Target, bis(5'-nucleosyl)-tetraphosphatase (symmetrical) from Syntrophomonadaceae: MSRDYTGGINILRDRQQLIDIIKQRLSPNRWQHSLQVAETALQMAGQYELELEQVYLTALLHDYAKGLSGQELLRLAEENNLIEDEVDREVPDLLHAPVGAFLVKRDLGMKDEEVLIAISRHTLGSTKMSELDKIIYLADMIEPGRDFPGLERLKCLSFRDLDEAMLFGLESTIKYCLDRGRILHPRTIEARNYFLKIIKR

Starting antibody Fv, numbered sequentially along each chain: VH: QVQLVQSGAEVKKPGSSVKVSCKASGGSRRDRGLRPSWVRQAPGQGLEWMGGIIFVVGHSNYAQKFQGRVTITADESTSTAYMELSSLRSEDTAVYYCARVGIGFGLDVWGQGTTVTVSS VL: DIQMTQSPSSVSTSVGDRVTITCRASQDISSNLAWYQQKPGKAPKLLIYDAKNLQSGVPSRFSGSGSGTDFTLTISTLQPEDFATYYCQQVRSLPRTFGGGTKVDIK

Modelled complex:
């Protein structure tokens, strides 16, 4: 019998069909990004007791809603009760993570809640992050297509200690927002403080 | 630690196909996860990346010059990856390597290579 | 596709010499570069990943530097076992691409 991991995706009888659906939603550059996130996540996952197929699928799907406009993201989030803070309305691009999880469930029939949760958390973080959540968040920041100050250190930490890497990554996001005068989502602050407390203990 | 063992040398006629296998052994189960790249080297020439595979879905990315002629697959149950090259020509004579993608996407474990000779 | 240009294509040198090999990318690849050593009849061996990080087991006489488009592999004090061909590879985008190689020969 099949050993295929589908996460319960209803339309998937042929893995190529899933790939084609994802590619149609993404630009070629975004598709290349998703492939490199998947490979990066698998390298990180080698140290943990994670289902490799789960890691692959989460990485490939994490940007499922990336092509939607801010207006579309906000409408879908409002209609489906995905708004958790007024900052979501002010910076609707941040909604691509929770809207992406919703659409992956609705459009593809994804049954694996761990995958859906990891997708929903990949931009802001959370105070309740699984190993899968951390790996996807960090892989998205460090895959070979990225280039930003501090990348080398974040890559090193990501392969050494996920919690230290999460703290560094969240702080990098906060610094970026402060430096650019961008609205800072409260969830990212809460996540950063959680990881700081874990490491300082 | 992890070793990649490839199938033996092959002599082929133009127009035929070759299928090279690459089996991972040793190490932990996770060390044997197959996401190899395939690289070939013609006699006296440099290294040429052919393509790779995302293990779970059988999806492959190929260099443009091999599109339509190369198929890269894997069998998770046997920890074995395959590269099949069709419509062989004399310029396809080369050593074919499989290699594991490591940290920083460098190829950190290599198979011993499979010599494919295409002669009329 | 990102083209990788290595120079020189060959160098004749002596044990104890400092050897420098350069690699230039046709566009910015940040630090996404690997270096390999290959001896005749053998598979390549990874020396350096991420432009400057030594792979486990690689002697410290090997070093890598550079970012963006210009990269250098240096062998500080050449040993007899270092006569080989060296390749760079960009790993920033697909398809991955190798440089043309640099053969390091005994003078």
């Amino acid at each position: 019998m099949s050993r295929d991991y589908t996460g319960g995706i209803n339309i998937l009888r042929d893995r190529q069909q899933l790939i084609d659906i994802i590619k149609q939603r993404l630009s070629p550059n975004r598709w290349q990004h998703s492939l490199q996130v998947a490979e990066t996540a698998l390298q990180m996952a080698g140290q943990y007791e994670l289902e490799l197929e789960q890691v692959y699928l989460t990485a490939l799907l994490h940007d499922y809603a990336k092509g939607l406009s801010g207006q579309e993201l906000l409408r879908l989030a409002e209609e489906n009760n995905l708004i958790e803070d007024e900052v979501d309305r002010e910076v609707p691009d941040l909604l691509h993570a929770p809207v992406g999880a919703f659409l992956v469930k609705r459009d593809l029939g994804m049954k694996d809640e761990e995958v859906l949760i990891a997708i929903s958390r990949h931009t802001l973080g959370s105070t309740k992050m699984s190993e899968l959540d951390k790996i996807i968040y960090l892989a998205d920041m460090i895959e070979p297509g990225r280039d930003f100050p501090g990348l080398e250190r974040l890559k090193c930490l990501s392969f050494r200690d996920l919690d230290e890497a999460m703290l560094f990554g969240l702080e990098s996001t906060i610094k970026y927002c402060l430096d650019r005068g961008r609205i800072l989502h409260p969830r990212t602050i809460e996540a950063r403080n959680y990881f700081l407390k874990i490491i300082k203990r | 630690q992890v070793q990649l063992v490839q199938s033996g040398a092959e002599v082929k006629k133009p127009g035929s196909s070759v299928k090279v296998s690459c089996k991972a052994s040793g190490g932990s189960r996770r060390d044997r996860g197959l996401r190899p790249s395939w690289v070939r080297q013609a006699p006296g020439q440099g290294l040429e990346w052919m393509g790779g595979i995302i293990f779970v879905v059988g999806h492959s990315n190929y260099a443009q010059k091999f599109q339509g002629r190369v198929t890269i697959t894997a069998d998770e149950s046997t920890s074995t990856a395959y590269m099949e090259l069709s419509s062989l020509r004399s310029e396809d004579t080369a050593v074919y390597y499989c290699a594991r993608v490591g940290i920083g996407f460098g190829l950190d474990v290599w198979g011993q290579g499979t010599t494919v000779t295409v002669s009329s | 596709d990102i083209q990788m240009t290595q120079s020189p294509s060959s160098v004749s040198t002596s044990v104890g010499d400092r050897v420098t090999i350069t690699c230039r990318a046709s566009q910015d690849i940040s630090s996404n570069l690997a270096w390999y050593q290959q001896k005749p009849g053998k598979a390549p061996k990874l020396l350096i990943y991420d432009a400057k990080n030594l792979q486990s087991g690689v002697p410290s006489r090997f070093s890598g530097s550079g970012s963006g488009t210009d990269f250098t592999l240096t062998i500080s004090t050449l040993q007899p076992e270092d006569f080989a061909t060296y390749y760079c590879q960009q790993v920033r985008s697909l398809p991955r691409t190798f440089g043309g190689g640099t053969k390091v020969d005994i003078k």

All structures and binding effects here come from computation rather than measurement.

## Design 1: VH 56 and 103

We begin with VH V56I and VH I103L, and their predicted consequence for complex formation: no real difference. In CDR-H2, isoleucine keeps valine's contact with target Y56 and also reaches R15. In CDR-H3, leucine rests on target F159 just as isoleucine does. These conservative hydrophobic exchanges appear tolerated, but the starting design remains the parent sequence.

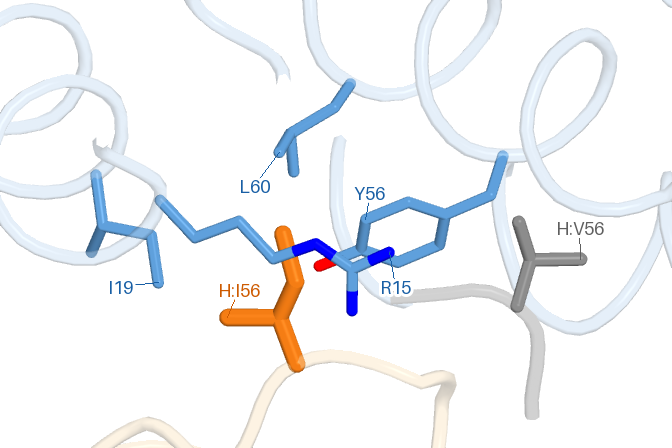
VH V56I near target R15, I19 and Y56, with the old binder laid onto the new pose (old side chain gray, new orange, target blue). Dashes in these pictures mark polar contacts in a single prediction; the discussion ignores those that don't recur across predictions.

## Design 2: VH 30 and 54

My read on VH R30H with VH I54L is that predicted affinity hardly changes. In CDR-H1, R30 hydrogen-bonds to the backbone of target Y48 and L50, whereas the shorter histidine only lies against A45, G46 and L52. In CDR-H2, residue 54 trades target L35 and Y56 for E39. The arginine's bonds may therefore be dispensable. Neither substitution is kept.

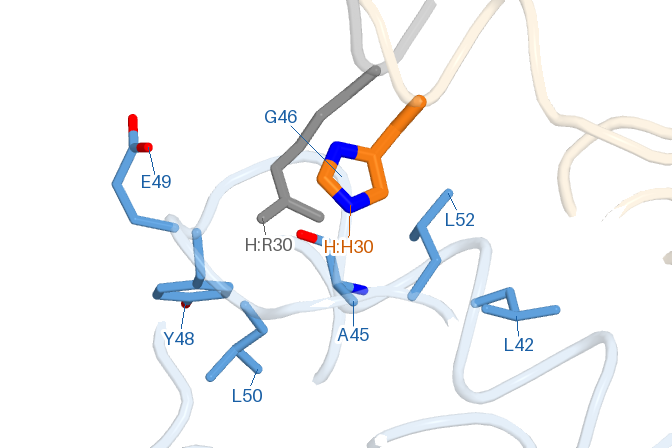
VH R30H beside target A45, G46, Y48, L50 and L52.

## Design 3: VL 32 and 93

The variant assessed here carries VL N32V and VL S93H, and its predicted binding is much weaker than the parent sequence's. In CDR-L1, valine touches target P144 as asparagine does. In CDR-L3, histidine hydrogen-bonds to target Q32, which serine only grazes. These contacts do not explain the loss, and we discard the pair.

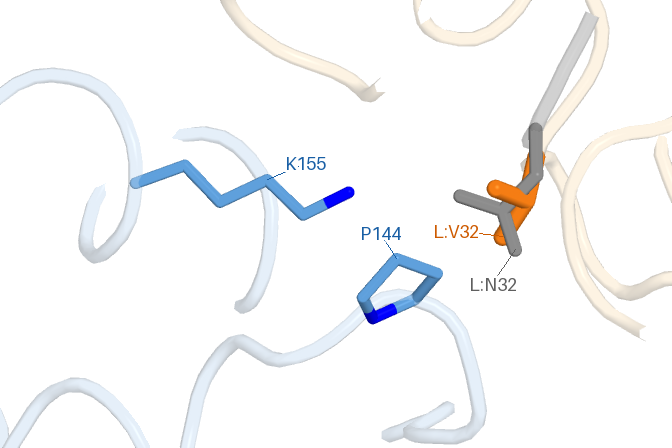
VL N32V with target P144 and K155.

## Design 4: VL 32 and 92

For VL N32Q with VL R92P, the computed consequence is a large loss, with no reliable binding pose. In the parent sequence, R92 of CDR-L3 hydrogen-bonds to the target backbone from P144 to R146, and through its own backbone to Q36. Proline lacks both the long donor side chain and a backbone NH, so it plausibly breaks this network. The longer glutamine may also fit poorly against target P144.

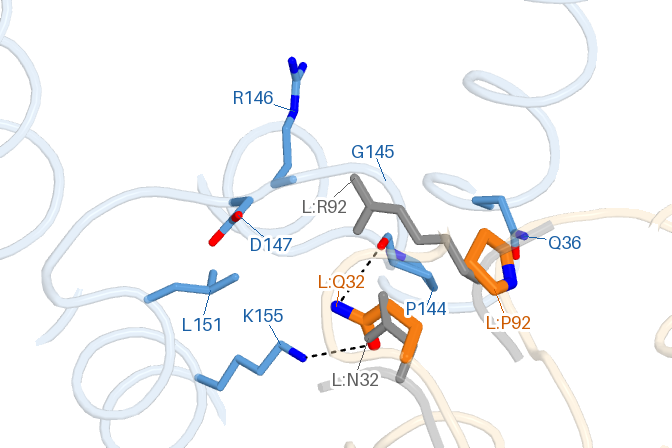
VL R92P and VL N32Q near target Q36 and P144 to D147.

## Design 5: VH 30 and 102

Take VH R30A with VH G102R: I read the prediction as a steep drop in affinity. No trustworthy pose emerges. Alanine gives up arginine's bonds to the target backbone, although design 2 manages without them. Suspicion thus falls on G102 in CDR-H3, whose backbone bonds to target Q43 and may leave little room for a side chain.

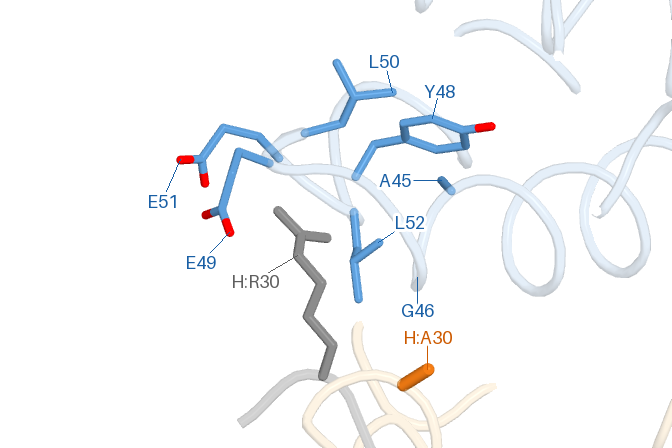
VH R30A beside the target segment from A45 to L52.

## Design 6: VH 30 and 101

Next comes the VH R30K and VH V101Q variant, whose modelled binding is far weaker, again without a dependable pose. Lysine keeps the charge but offers fewer hydrogen-bond donors. V101 of CDR-H3 lies against target E39, where a longer, polar glutamine could disturb the fit. We cannot separate the two effects.

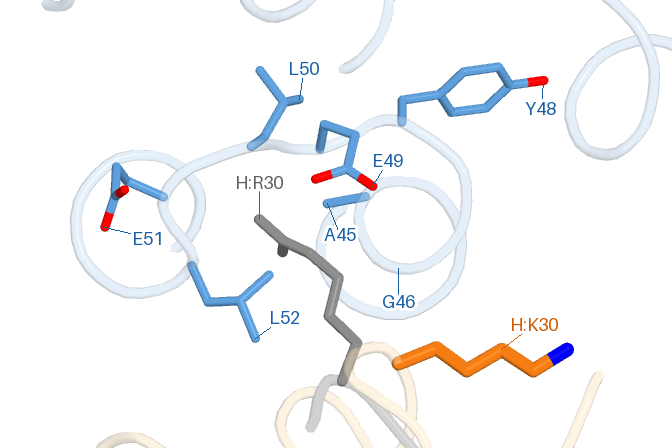
VH R30K alongside target A45 to L52.

## Design 7: VH 57 and VL 32

With VH V57F and VL N32W, the predicted effect on complex formation is a large loss. In CDR-H2, residue 57 moves from target I19 to E53 and Y56. Tryptophan spreads beyond target P144 to E143, L151 and K155 and bonds to the loop backbone, while VH R30 loses its hydrogen bonds. The added bulk may strain the fit elsewhere, so more local contact need not help.

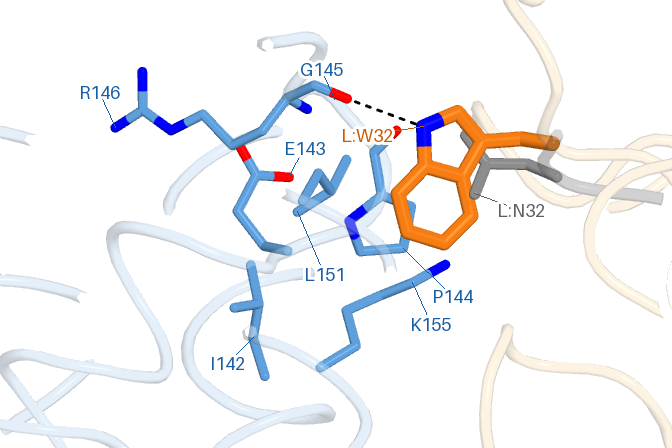
VL N32W among target E143, P144, R146, L151 and K155.

## Design 8: VH 105 and VL 50

My reading of VH F105L with VL D50E is a sharp fall in predicted affinity, and the pose is unresolved. F105 in CDR-H3 spans target Q36, E39 and P144, a surface leucine may be too small to cover. D50 in CDR-L2 forms a salt bridge with target K155 but sits near E152, so lengthening it could worsen repulsion.

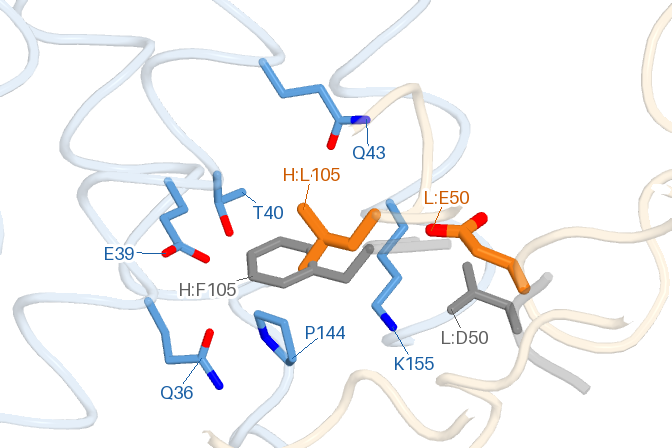
VH F105L and VL D50E with target Q36, E39, P144 and K155.

## Design 9: VH 56 and 105

Here we assess VH V56L with VH F105N, and expected binding is well below that of the parent sequence. No convincing pose forms. Leucine changes the branching against target Y56, while asparagine replaces a broad aromatic face with a small polar group. The ring is again a plausible culprit, though unproven.

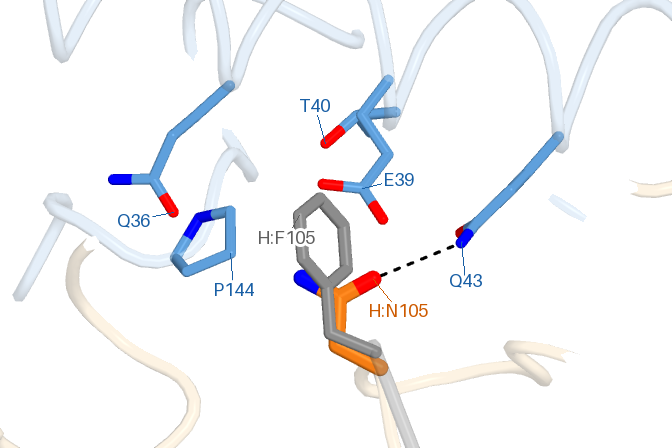
VH F105N near target Q36, E39 and P144.

## Design 10: VH 102 and 105

Combining VH G102D and VH F105L gives a large predicted loss and no settled pose. Aspartate adds bulk and negative charge beside target Q43, on the helix bearing E39, while leucine removes the ring lying on that helix. Either could unseat CDR-H3. The parent sequence is still the starting design.

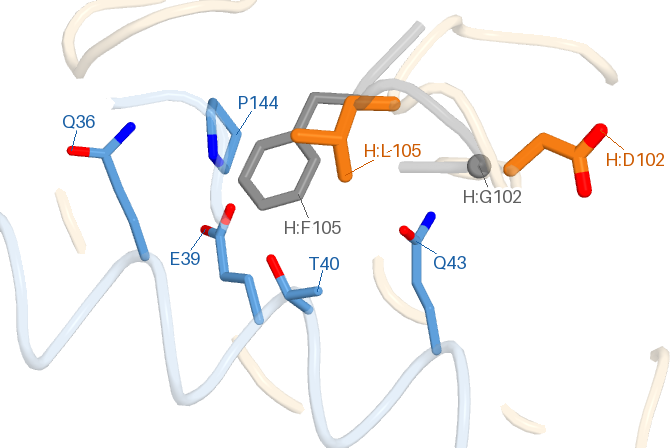
VH F105L and VH G102D facing target E39, Q43 and P144.

## Design 11: VH 57 and 103

On VH V57F with VH I103L, my read is a gain in predicted affinity. Valine at 57 touches only target I19, but phenylalanine nestles among R15, I19, E53, Y56 and L57. Neighboring VH V56 gains a backbone bond to target R15, and VH L103 stays on target F159.

Filling this partly hydrophobic pocket is the likeliest explanation, though neither substitution appears alone. The result also casts suspicion on VL N32W in design 7. This design becomes the parent sequence.

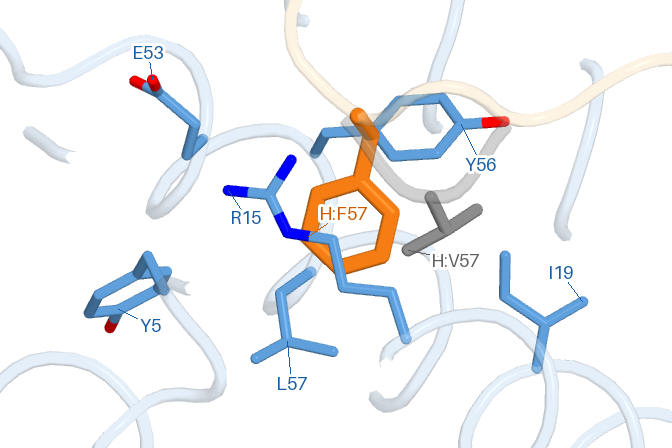
VH V57F among target R15, I19, E53, Y56 and L57.

## Design 12: VH 56 and VL 96

The variant now in question has VH V56N and VL R96P, and its computed binding is much weaker, with no credible pose. Asparagine brings a polar group to where valine meets target L42 and L52. In CDR-L3, proline removes arginine's hydrogen bond to target Q36 and its salt bridge with E39. Either could be costly.

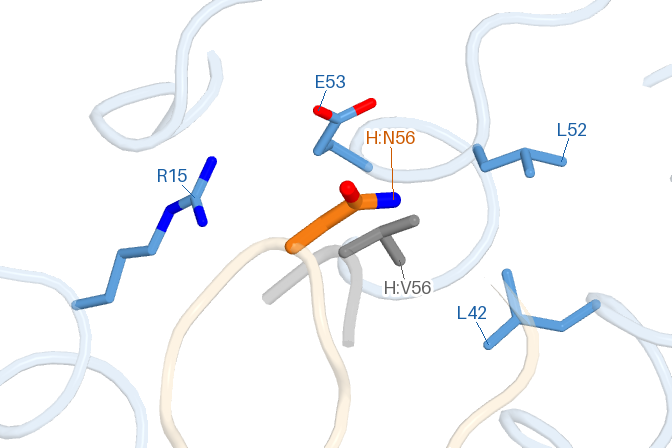
VH V56N, laid onto the earlier design's pose, near target R15, L42, L52 and E53.

## Design 13: VH 102 and VL 93

For VH G102Y and VL S93N, the modelled consequence is a large loss. Tyrosine preserves the backbone bond to target Q43, and asparagine settles against target Q32. VH R30 loses some contacts, but the interface offers no clear explanation. Glycine's conformational freedom may matter, as may serine's small size.

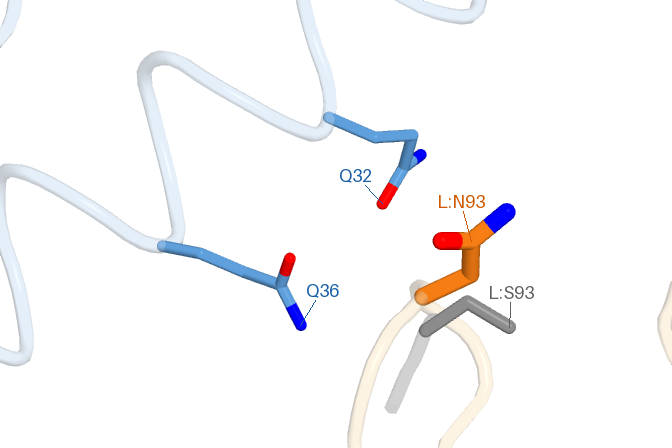
VL S93N beside target Q32 and Q36.

## Design 14: VL 91 and 93

I read VL V91Y with VL S93L as a major drop in predicted affinity. Both original CDR-L3 residues only brush the target. Now Y91 bonds through its backbone to target Q36 and L93 leans on Q32, while VH R30 loses backbone partners. Larger residues may distort this loop, but the contacts do not establish that.

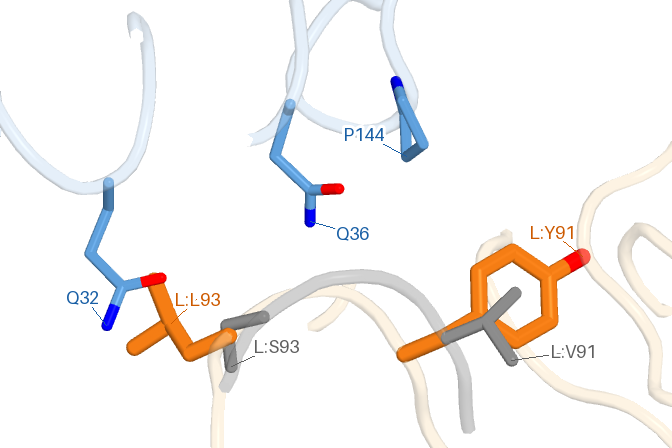
VL V91Y and VL S93L with target Q32, Q36 and P144.

## Design 15: VH 56 and 57

We turn to the VH V56I and VH F57W variant, whose predicted binding is far weaker than the parent sequence's. The pose shifts. Tryptophan reaches target L18 but leaves E53 and Y56, and residue 56 loses its backbone bond to R15. Isoleucine is tolerated in design 1, so tryptophan may be too large, or the two may crowd each other.

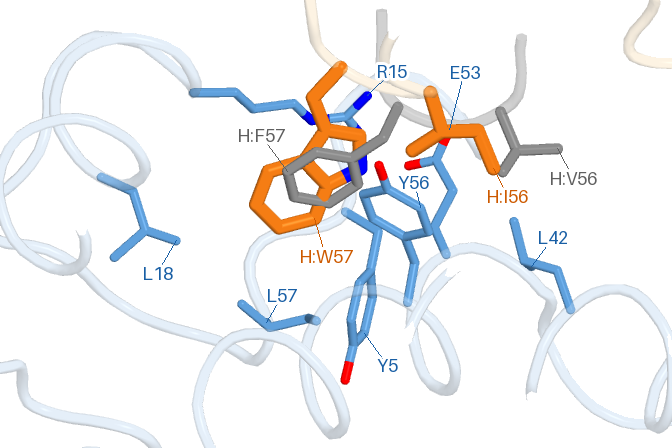
VH F57W and VH V56I near target R15, L18, L42, Y56 and L57.

## Design 16: VH 30 and VL 31

With VH R30K and VL S31K, the predicted consequence for complex formation is a gain. Neither lysine holds a lasting contact: arginine's bonds to target A45, Y48 and L50 vanish, as does serine's glancing approach from CDR-L1 to target E152. VH F57 gains a backbone bond to target R15, while VH L103 leaves F159.

Lysine near the acidic target E152 might help at long range, but the contacts leave the gain unexplained. In hindsight, VH V101Q looks the likelier problem in design 6. Both lysines are kept.

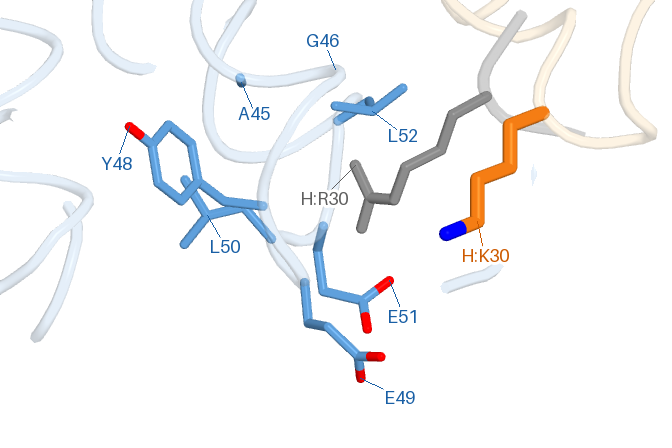
VH R30K near target A45, Y48, E49 and L50.

## What the predictions favor

The best design carries VH R30K, V57F and I103L with VL S31K, and is predicted to bind far better than the start, in a confidently modelled pose.

Final sequence: VH: QVQLVQSGAEVKKPGSSVKVSCKASGGSRKDRGLRPSWVRQAPGQGLEWMGGIIFVFGHSNYAQKFQGRVTITADESTSTAYMELSSLRSEDTAVYYCARVGLGFGLDVWGQGTTVTVSS VL: DIQMTQSPSSVSTSVGDRVTITCRASQDISKNLAWYQQKPGKAPKLLIYDAKNLQSGVPSRFSGSGSGTDFTLTISTLQPEDFATYYCQQVRSLPRTFGGGTKVDIK

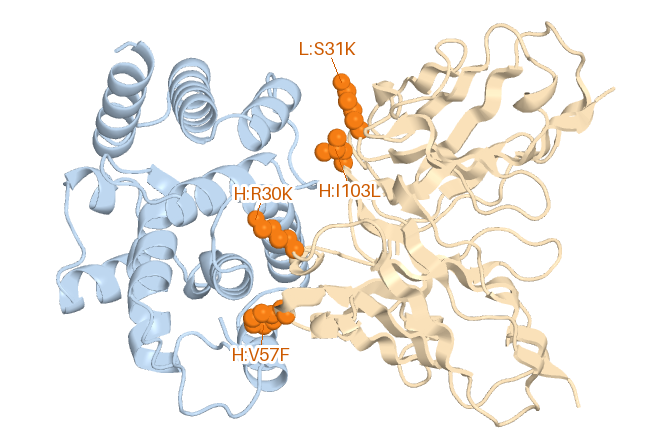
The final complex, with the target pale blue, the binder pale orange and side chains that differ from the start as orange spheres.

Every design changes two residues, so preferences at single positions remain inferences. In CDR-H2, the predictions favor phenylalanine at VH 57, filling the pocket around target I19, Y56 and L57, with valine at VH 56 against target L42 and L52.

Along the target helix from Q32 to Q43, they favor keeping the aromatic VH F105, the tiny VH G102, and VH R35 and VL R96 as positive partners for E39. Target loop P144 to D147 suits the hydrogen-bond donors VL N32 and R92, while VL D50 pairs with target K155. The contacts of VH 30 and 103 appear dispensable.

The predictions argue against proline at VL 92 or 96, larger residues at VH 102 or VL 91 and 93, polar replacements at VH 56 or 101, tryptophan at VH 57, and replacing VH F105 or VL N32.